The starting design is an 86-residue minibinder with two helices and a long acidic tail, and it has no reliably modeled position on its target, a hemerythrin-like domain-containing protein from unclassified Thermoplasmatales. All structures here are computed, and every verdict on binding is a prediction from the modeled interface, not a measurement.

Target, possibly one domain of the protein: MEEPISAEHSELMTLLYTAEQESHDNSGVIKEVASVFSGHADREEETLVPVLGFMKEWFSGSKQVDVSFLKAKANEFRLEVGTMINEHAQILKLFDEMSTGGEKDACLLSNLRKFMKRHSVIEEYYFYPMATYACKIIDGL

Starting design: QSEEEDEKDFKAFLKKLKEAIKAAVEILDDDDDGGDDDDDKKELRKIMEDFKEFFKEYDSDAGDFFDKVVDEFDDDDDDDDEDEAD

Computed backbone of the complex, before any changes:
Amino acid sequence: MEEPISAEHSELMTLLYTAEQESHDNSGVIKEVASVFSGHADREEETLVPVLGFMKEWFSGSKQVDVSFLKAKANEFRLEVGTMINEHAQILKLFDEMSTGGEKDACLLSNLRKFMKRHSVIEEYYFYPMATYACKIIDGL
Amino acid sequence: QSEEEDEKDFKAFLKKLKEAIKAAVEILDDDDDGGDDDDDKKELRKIMEDFKEFFKEYDSDAGDFFDKVVDEFDDDDDDDDEDEAD
């Protein structure tokens, strides 16, 4: 149920690793992006993903939930969501600092930036609001 | 705590979610040219359809909400396909 978020995390990490190996001009900045994104993905796997998993189970009619665990995860998500938004902005700013010395690097980095932007926008405008609403339901348990 | 209050709260959330999704589509459209815009919209549509059936089981208005939001994203494609099929 949380598969789309985790799948994007795995794919983006793979693409960042590949880009670091292939870039001659930007490997250091790409490594920094990968470091920030790895921490960001870990944060989401530990907070956002459990909260969204509850929401899907709750609305599908299954109400066998570990309330203590979910309340802890809801609190953690609320504490971390601002950081996760800042990580999105930091990553995109790092892409803006990259130079494109060749056509291969330019195409690869442009596609990777677009994927990262889409990931960030979908999370900030769809997944985070849904998780925020799920946290409200969890508070009432 | 009342069922009526919870229902009003959920529908208010859905209305705010619709506004947020529209803003997201505008951001993705502005950030790009041509074909990549179509890919971004298709990905968002797929994500929304993953959740549509769960919300529809809870509240049929929620299912209608997601159908309407998807139709707005595909304003030229899906509606035109239906019209062109006459």
């Amino acid at each position: 149920m949380e598969e789309p978020i985790s799948a994007e995390h795995s794919e983006l990490m793979t693409l960042l690793y590949t880009a670091e190996q292939e870039s001659h001009d930007n490997s250091g900045v790409i490594k920094e992006v990968a470091s920030v994104f790895s921490g960001h993905a870990d944060r989401e796997e530990e907070t956002l993903v459990p909260v969204l998993g509850f929401m899907k189970e709750w609305f599908s009619g299954s109400k066998q939930v570990d309330v203590s665990f979910l309340k802890a995860k809801a609190n953690e998500f609320r504490l971390e969501v601002g950081t996760m938004i800042n990580e999105h902005a930091q990553i995109l700013k790092l892409f803006d600092e990259m130079s494109t010395g060749g056509e291969k690097d330019a195409c690869l980095l442009s596609n990777l930036r677009k994927f990262m932007k889409r990931h960030s926008v979908i999370e900030e405008y769809y997944f985070y609001p849904m998780a925020t609403y799920a946290c409200k339901i969890i508070d009432g348990l | 705590q009342s069922e009526e209050e919870d229902e009003k709260d959920f529908k208010a959330f859905l209305k705010k979610l619709k506004e947020a999704i529209k803003a997201a589509v505008e951001i993705l459209d502005d950030d790009d040219d041509g074909g990549d815009d179509d890919d971004d919209k298709k990905e968002l549509r797929k994500i929304m359809e993953d959740f549509k059936e769960f919300f529809k089981e809870y509240d049929s208005d929620a299912g209608d909400f997601f159908d309407k939001v998807v139709d707005e994203f595909d304003d030229d494609d899906d509606d035109d396909d239906e019209d062109e099929a006459d």

Each variant is built on and compared with the current lead, initially the starting design.

The first variant combines Phe10Tyr and Phe13Met in helix 1 with Glu43Leu in helix 2, and it ranks worse. It adds a hydroxyl, trades a ring for a flexible chain and removes a charge. Neither design docks convincingly, so contacts cannot explain the drop.

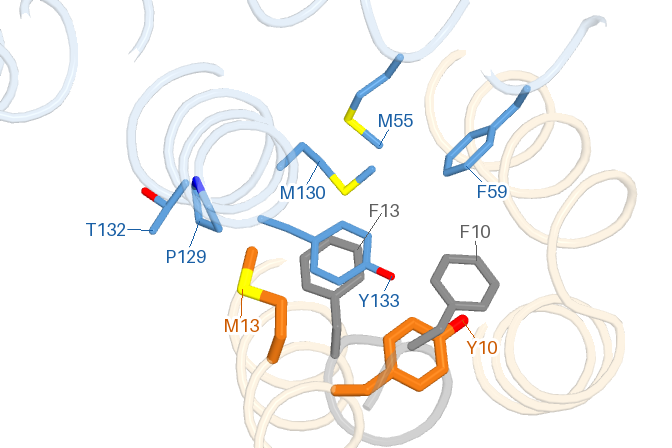
Phe10Tyr and Phe13Met near target Met55, Phe59, Pro129, Met130, Thr132 and Tyr133, with old side chains gray, new ones orange and target residues blue. Dashes in these pictures mark polar contacts in a single prediction; the text follows the consensus of the predictions, so the two can differ.

Phe13His in helix 1, Asp40Asn in helix 2 and Tyr58Arg in the loop after it are together predicted to diminish binding. Two aromatics give way to more polar residues and an acid is neutralized, but the placement stays uncertain and no single mutation can be blamed.

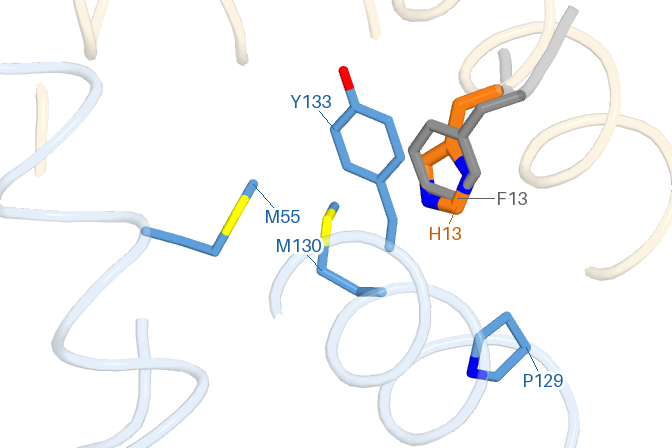
Phe13His with target Met55, Pro129, Met130 and Tyr133.

Lys41Tyr, in helix 2, ranks worse. Replacing the positive charge with a ring leaves the binder just as unsettled, with no dependable contacts to interpret.

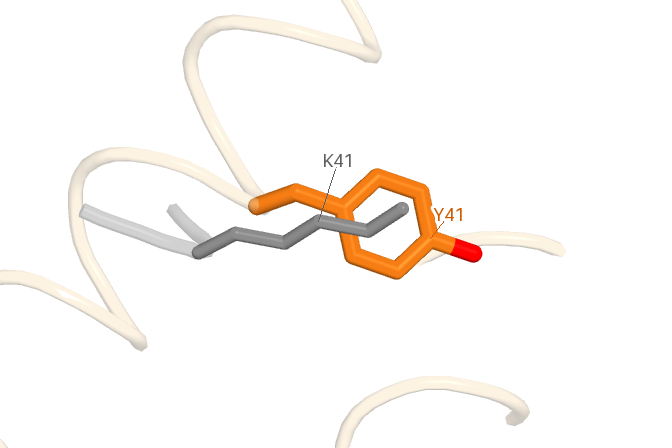
Lys41Tyr, with no target residue close enough to draw.

Tyr58Gly, in the loop, is predicted to boost binding and becomes the current lead. The binder now takes a defined position, although Gly58 makes no lasting contact with the target. The benefit is probably indirect: shedding a bulky side chain or loosening the backbone may let the neighboring helix settle.

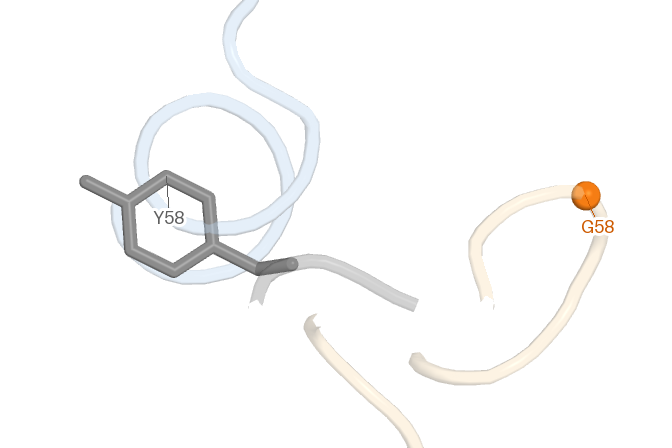
Tyr58Gly, with the old binder laid onto the new pose and no target residue close enough to draw.

With Phe55Asp in helix 2, the design ranks far worse. Binder Phe55 rests against target Leu52, Gly53 and Lys56, and with aspartate the defined pose disappears. The ring likely supplies nonpolar contact that a short, charged side chain cannot replace.

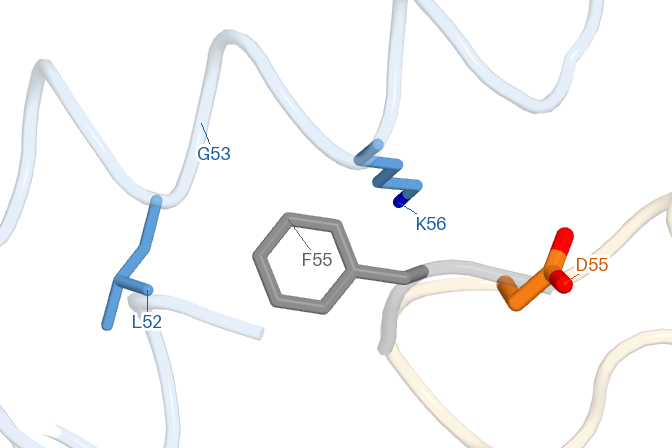
Phe55Asp with target Leu52, Gly53 and Lys56.

Met48Leu, also in helix 2, is predicted to diminish binding. Binder Met48 touches target Tyr126, while the leucine variant has no reliable placement. Both residues are hydrophobic, so shape may be the issue: methionine's longer, unbranched chain adapts more easily to a ring.

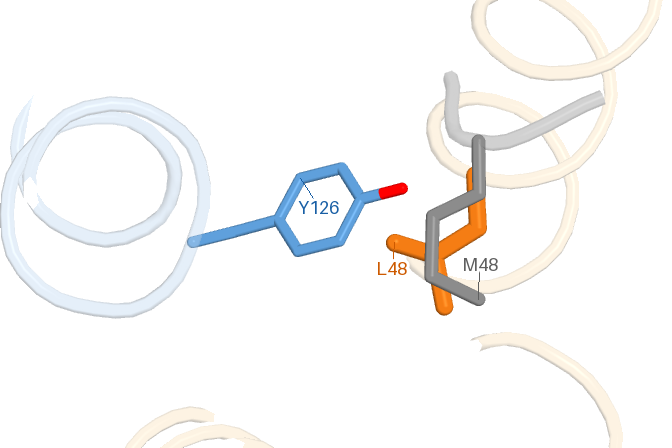
Met48Leu with target Tyr126.

A variant with Asp6Ser and Ala20Asn in helix 1 and Leu44Ile in helix 2 ranks better, and all three carry forward. Asn20 keeps alanine's contact with target Tyr125 and adds a hydrogen bond to its backbone. Ser6 gives up a faint brush with target Tyr133, and Ile44 keeps target Ile122 but lets go of Arg118. Binder Phe13 also loses target Pro129. The hydrogen bond is a plausible source of the gain, but it is not tested alone.

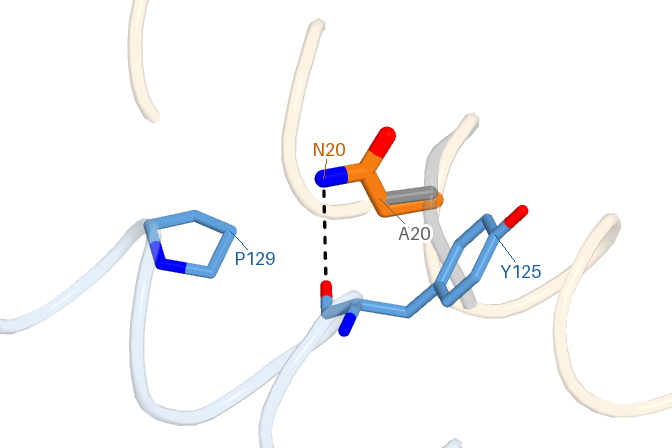
Ala20Asn with target Tyr125 and Pro129.

Phe54Ile, in helix 2, leaves the ranking about the same and is not kept. The ring touches target Met1, whereas isoleucine meets Lys56 and Phe59. Meanwhile, binder Asp31 loses target Lys117 and binder Phe55 loses target Met55, so gains and losses may cancel.

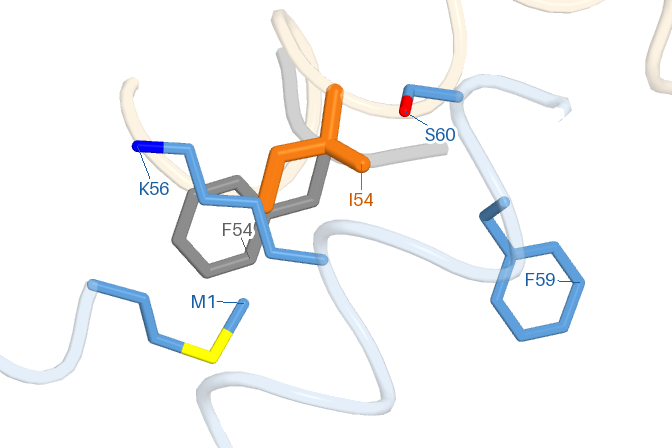
Phe54Ile with target Met1, Lys56, Phe59 and Ser60.

Ile21Met, in helix 1, makes no real difference to predicted binding. Methionine retains target Tyr126 and extends to Tyr125, and binder Ile47 picks up target Glu8. Either hydrophobic chain seems adequate beside these rings, and Ile21 stays.

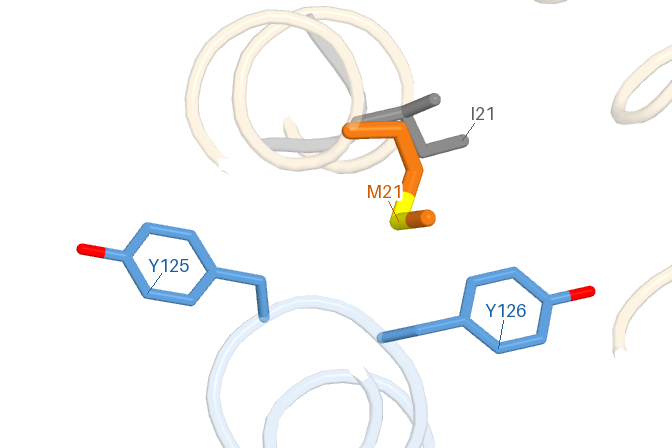
Ile21Met with target Tyr125 and Tyr126.

The variant with Asp36Asn, in the loop between the helices, ranks level with the current lead. Neither residue holds a contact with the target, which may be why the charge matters little. Binder Ala62 newly touches target Phe59 without evident benefit, and Asp36 remains.

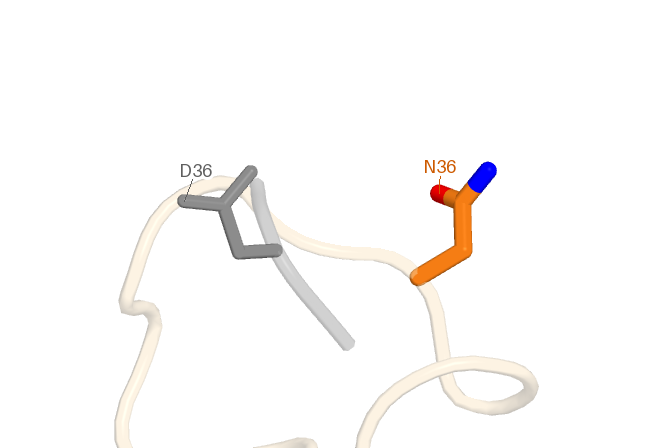
Asp36Asn, with the old binder laid onto the new pose and no target residue close enough to draw.

Phe51His, in helix 2, also ranks about the same. Phenylalanine lies against target Met130, while histidine contacts Pro4, Tyr126 and Phe127 and hydrogen-bonds to Tyr126. Binder Ala62 again reaches target Phe59. The new bond may only offset the cost of burying a more polar ring, and Phe51 is retained.

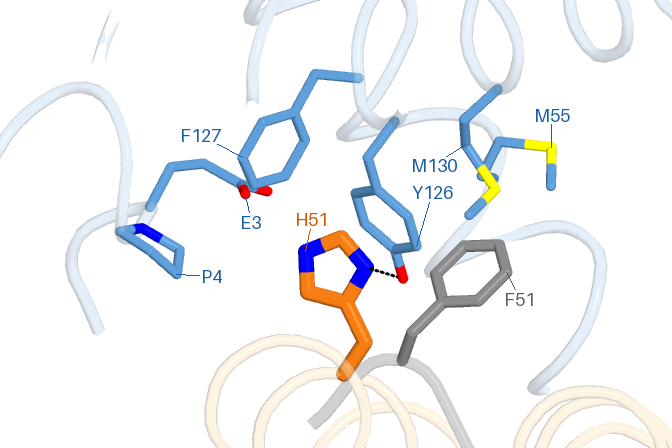
Phe51His with target Glu3, Pro4, Met55, Tyr126, Phe127 and Met130.

Ala24Ser, in helix 1, is predicted to boost binding and gives the new current lead. Alanine touches only target Tyr125; serine also reaches Tyr126 and hydrogen-bonds to it. A small hydroxyl likely suits this spot because it finds a polar partner while adding little bulk.

The pose shifts too, so that bond may not be the whole explanation. Binder Asp9 gains target Lys136, and binder Phe13 regains target Pro129. Binder Asp31 moves its salt bridge from target Arg113 to Lys117, binder Leu28 leaves that lysine, and binder Asp32 loses its salt bridge to target Lys114.

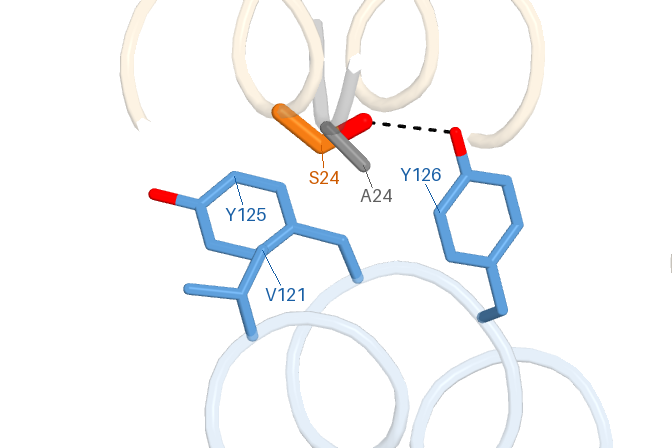
Ala24Ser with target Val121, Tyr125 and Tyr126.

Predicted binding is essentially unchanged by Ile47Thr in helix 2. Isoleucine contacts target Ile122 and Tyr126, threonine contacts Tyr126 and Phe127, and binder Asp31 recovers its salt bridge to target Arg113. Threonine's similar branching may explain why it is tolerated, but Ile47 stays.

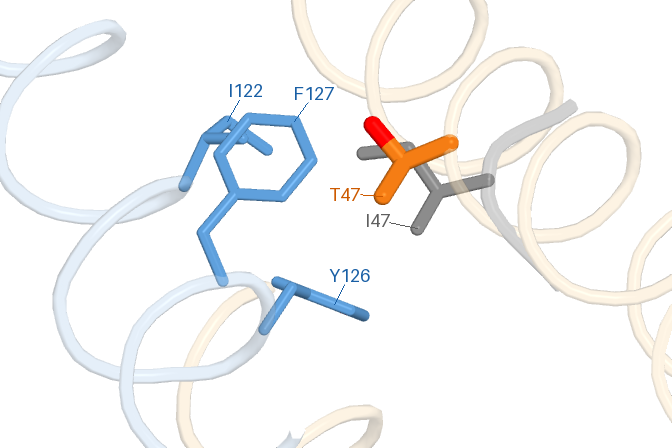
Ile47Thr with target Ile122, Tyr126 and Phe127.

Combining Phe10Tyr and Leu17Ile in helix 1 with Phe55Tyr in helix 2 yields about the same ranking, and none is kept. Positions 10 and 17 hold on to target Tyr133 and Tyr126, respectively. The pose moves, however, and Tyr55 meets target Leu52 and Lys56 instead of the Met55, Phe59, Met130 and Tyr133 that the phenylalanine now touches.

Binder Ile44, Ile47 and Met48 gain target Ile122, Arg118 and Phe127, respectively. Binder Asp9 loses target Lys136, and binder Asp40 loses its salt bridge to target Arg118, but binder Glu43 escapes the like charge of target Glu8. So much rearrangement could mask the effect of any one mutation.

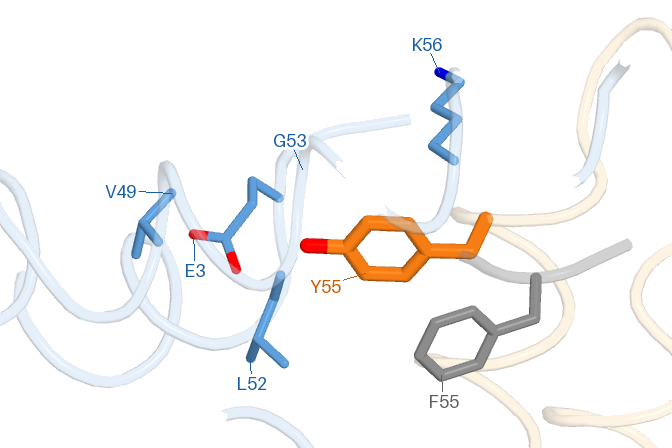
Phe55Tyr with target Glu3, Val49, Leu52, Gly53 and Lys56, with the old binder laid onto the new pose.

Leu17Tyr and Asn20Glu in helix 1, together with Phe51Leu in helix 2, rank far worse. Tyr17 keeps target Tyr126, hydrogen-bonds to its backbone and adds Pro129 and Met130. Glu20 still touches target Tyr125 but loses the backbone hydrogen bond. Leu51 retains only target Met1, giving up the ring's contacts with Tyr126, Phe127 and Met130. Binder Phe13 and Phe55 also lose target Pro129 and Tyr133, respectively. Weaker nonpolar packing and the lost bond are plausible causes, though the mutations cannot be separated.

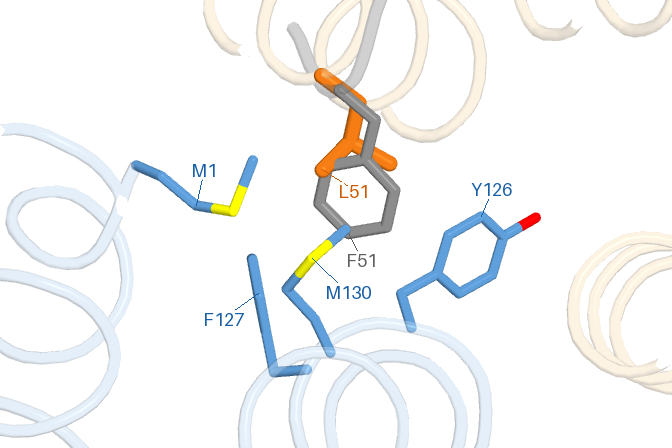
Phe51Leu with target Met1, Tyr126, Phe127 and Met130.

Ser6Gln, early in helix 1, ranks no differently to speak of. Neither polar side chain engages the target consistently, so the extra length seems to offer nothing, and Ser6 stays.

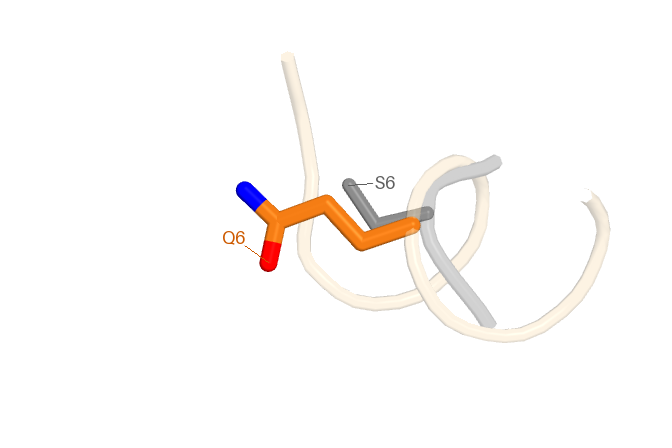
Ser6Gln, with no target residue close enough to draw.

Phe54Val, in helix 2, ranks better and is carried forward. Valine keeps target Met1 and Phe59 and exchanges Lys56 for the nonpolar Met55. Binder Asp31 regains its salt bridge to target Arg113, and binder Ile47 adds target Phe127. A compact side chain may let the helix seat more snugly. Isoleucine was neutral here on an earlier lead, so valine's smaller size or the shifted pose may matter.

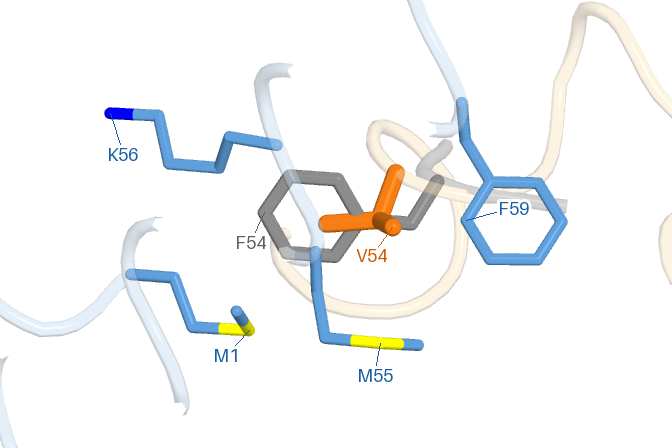
Phe54Val with target Met1, Met55, Lys56 and Phe59.

Phe55Tyr on its own, in helix 2, is predicted to diminish binding sharply. The tyrosine keeps target Met55, Phe59 and Met130 but loses Tyr133. Binder Asp9 also loses target Tyr133, and binder Ile47 loses target Phe127. The hydroxyl probably fits poorly in this largely nonpolar site. That would agree with the earlier neutral variant containing Tyr55, where the pose shifted and the ring lay elsewhere.

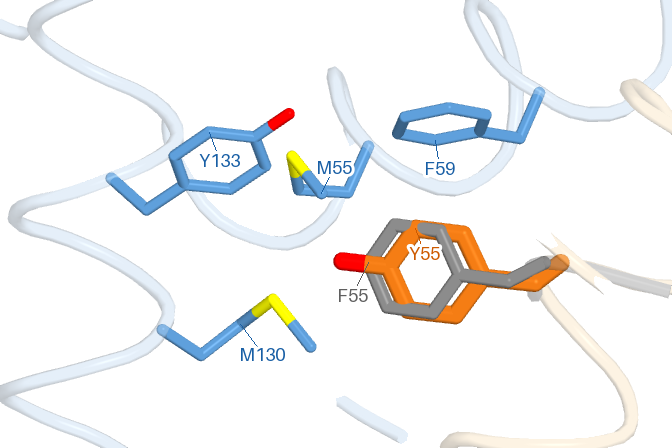
Phe55Tyr with target Met55, Phe59, Met130 and Tyr133.

The best design overall is the Phe54Val variant, which also carries Asp6Ser, Ala20Asn, Ala24Ser, Leu44Ile and Tyr58Gly. It ranks far better than the start, and its interface is predicted with confidence.

Final design: QSEEESEKDFKAFLKKLKENIKASVEILDDDDDGGDDDDDKKEIRKIMEDFKEVFKEGDSDAGDFFDKVVDEFDDDDDDDDEDEAD

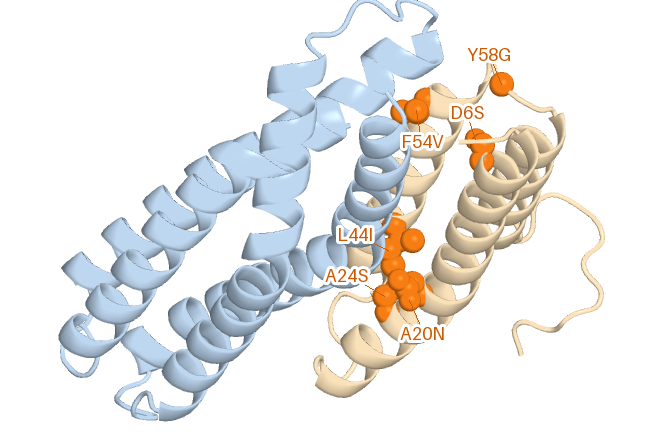
The final complex, with the target pale blue, the binder pale orange and side chains that differ from the start as orange spheres.

The predictions favor two helices covering the target's aromatic and methionine-rich surface. Target Tyr126 is central, surrounded by the binder's hydrophobic Leu17, Ile21, Ile44, Ile47, Met48 and Phe51. Binder Ala23 and Ile27 cover target Tyr125, and binder Phe10 and Phe13 meet target Tyr133. Modestly sized polar side chains fit where they find partners: binder Ser24 bonds to target Tyr126, and binder Asn20, whose benefit is not isolated, bonds to the backbone of Tyr125.

Along helix 2, the predictions prefer methionine to leucine at 48, compact valine at 54 and phenylalanine at 55, followed by glycine at loop position 58. Position 51 appears to want a ring, either phenylalanine or histidine. At the edge, binder Asp31 pairs with target Arg113, and binder Asp40 and Glu43 pair with target Arg118, although Glu43 also lies near target Glu8. The tested swaps at binder positions 6, 21, 36 and 47 matter little.

The clearest thing to avoid, by these predictions, is a charge or hydroxyl at binder position 55 in this pose. Removing the ring at 51 and the hydrogen bond at 20 is also suspect, though that evidence comes from one combined variant.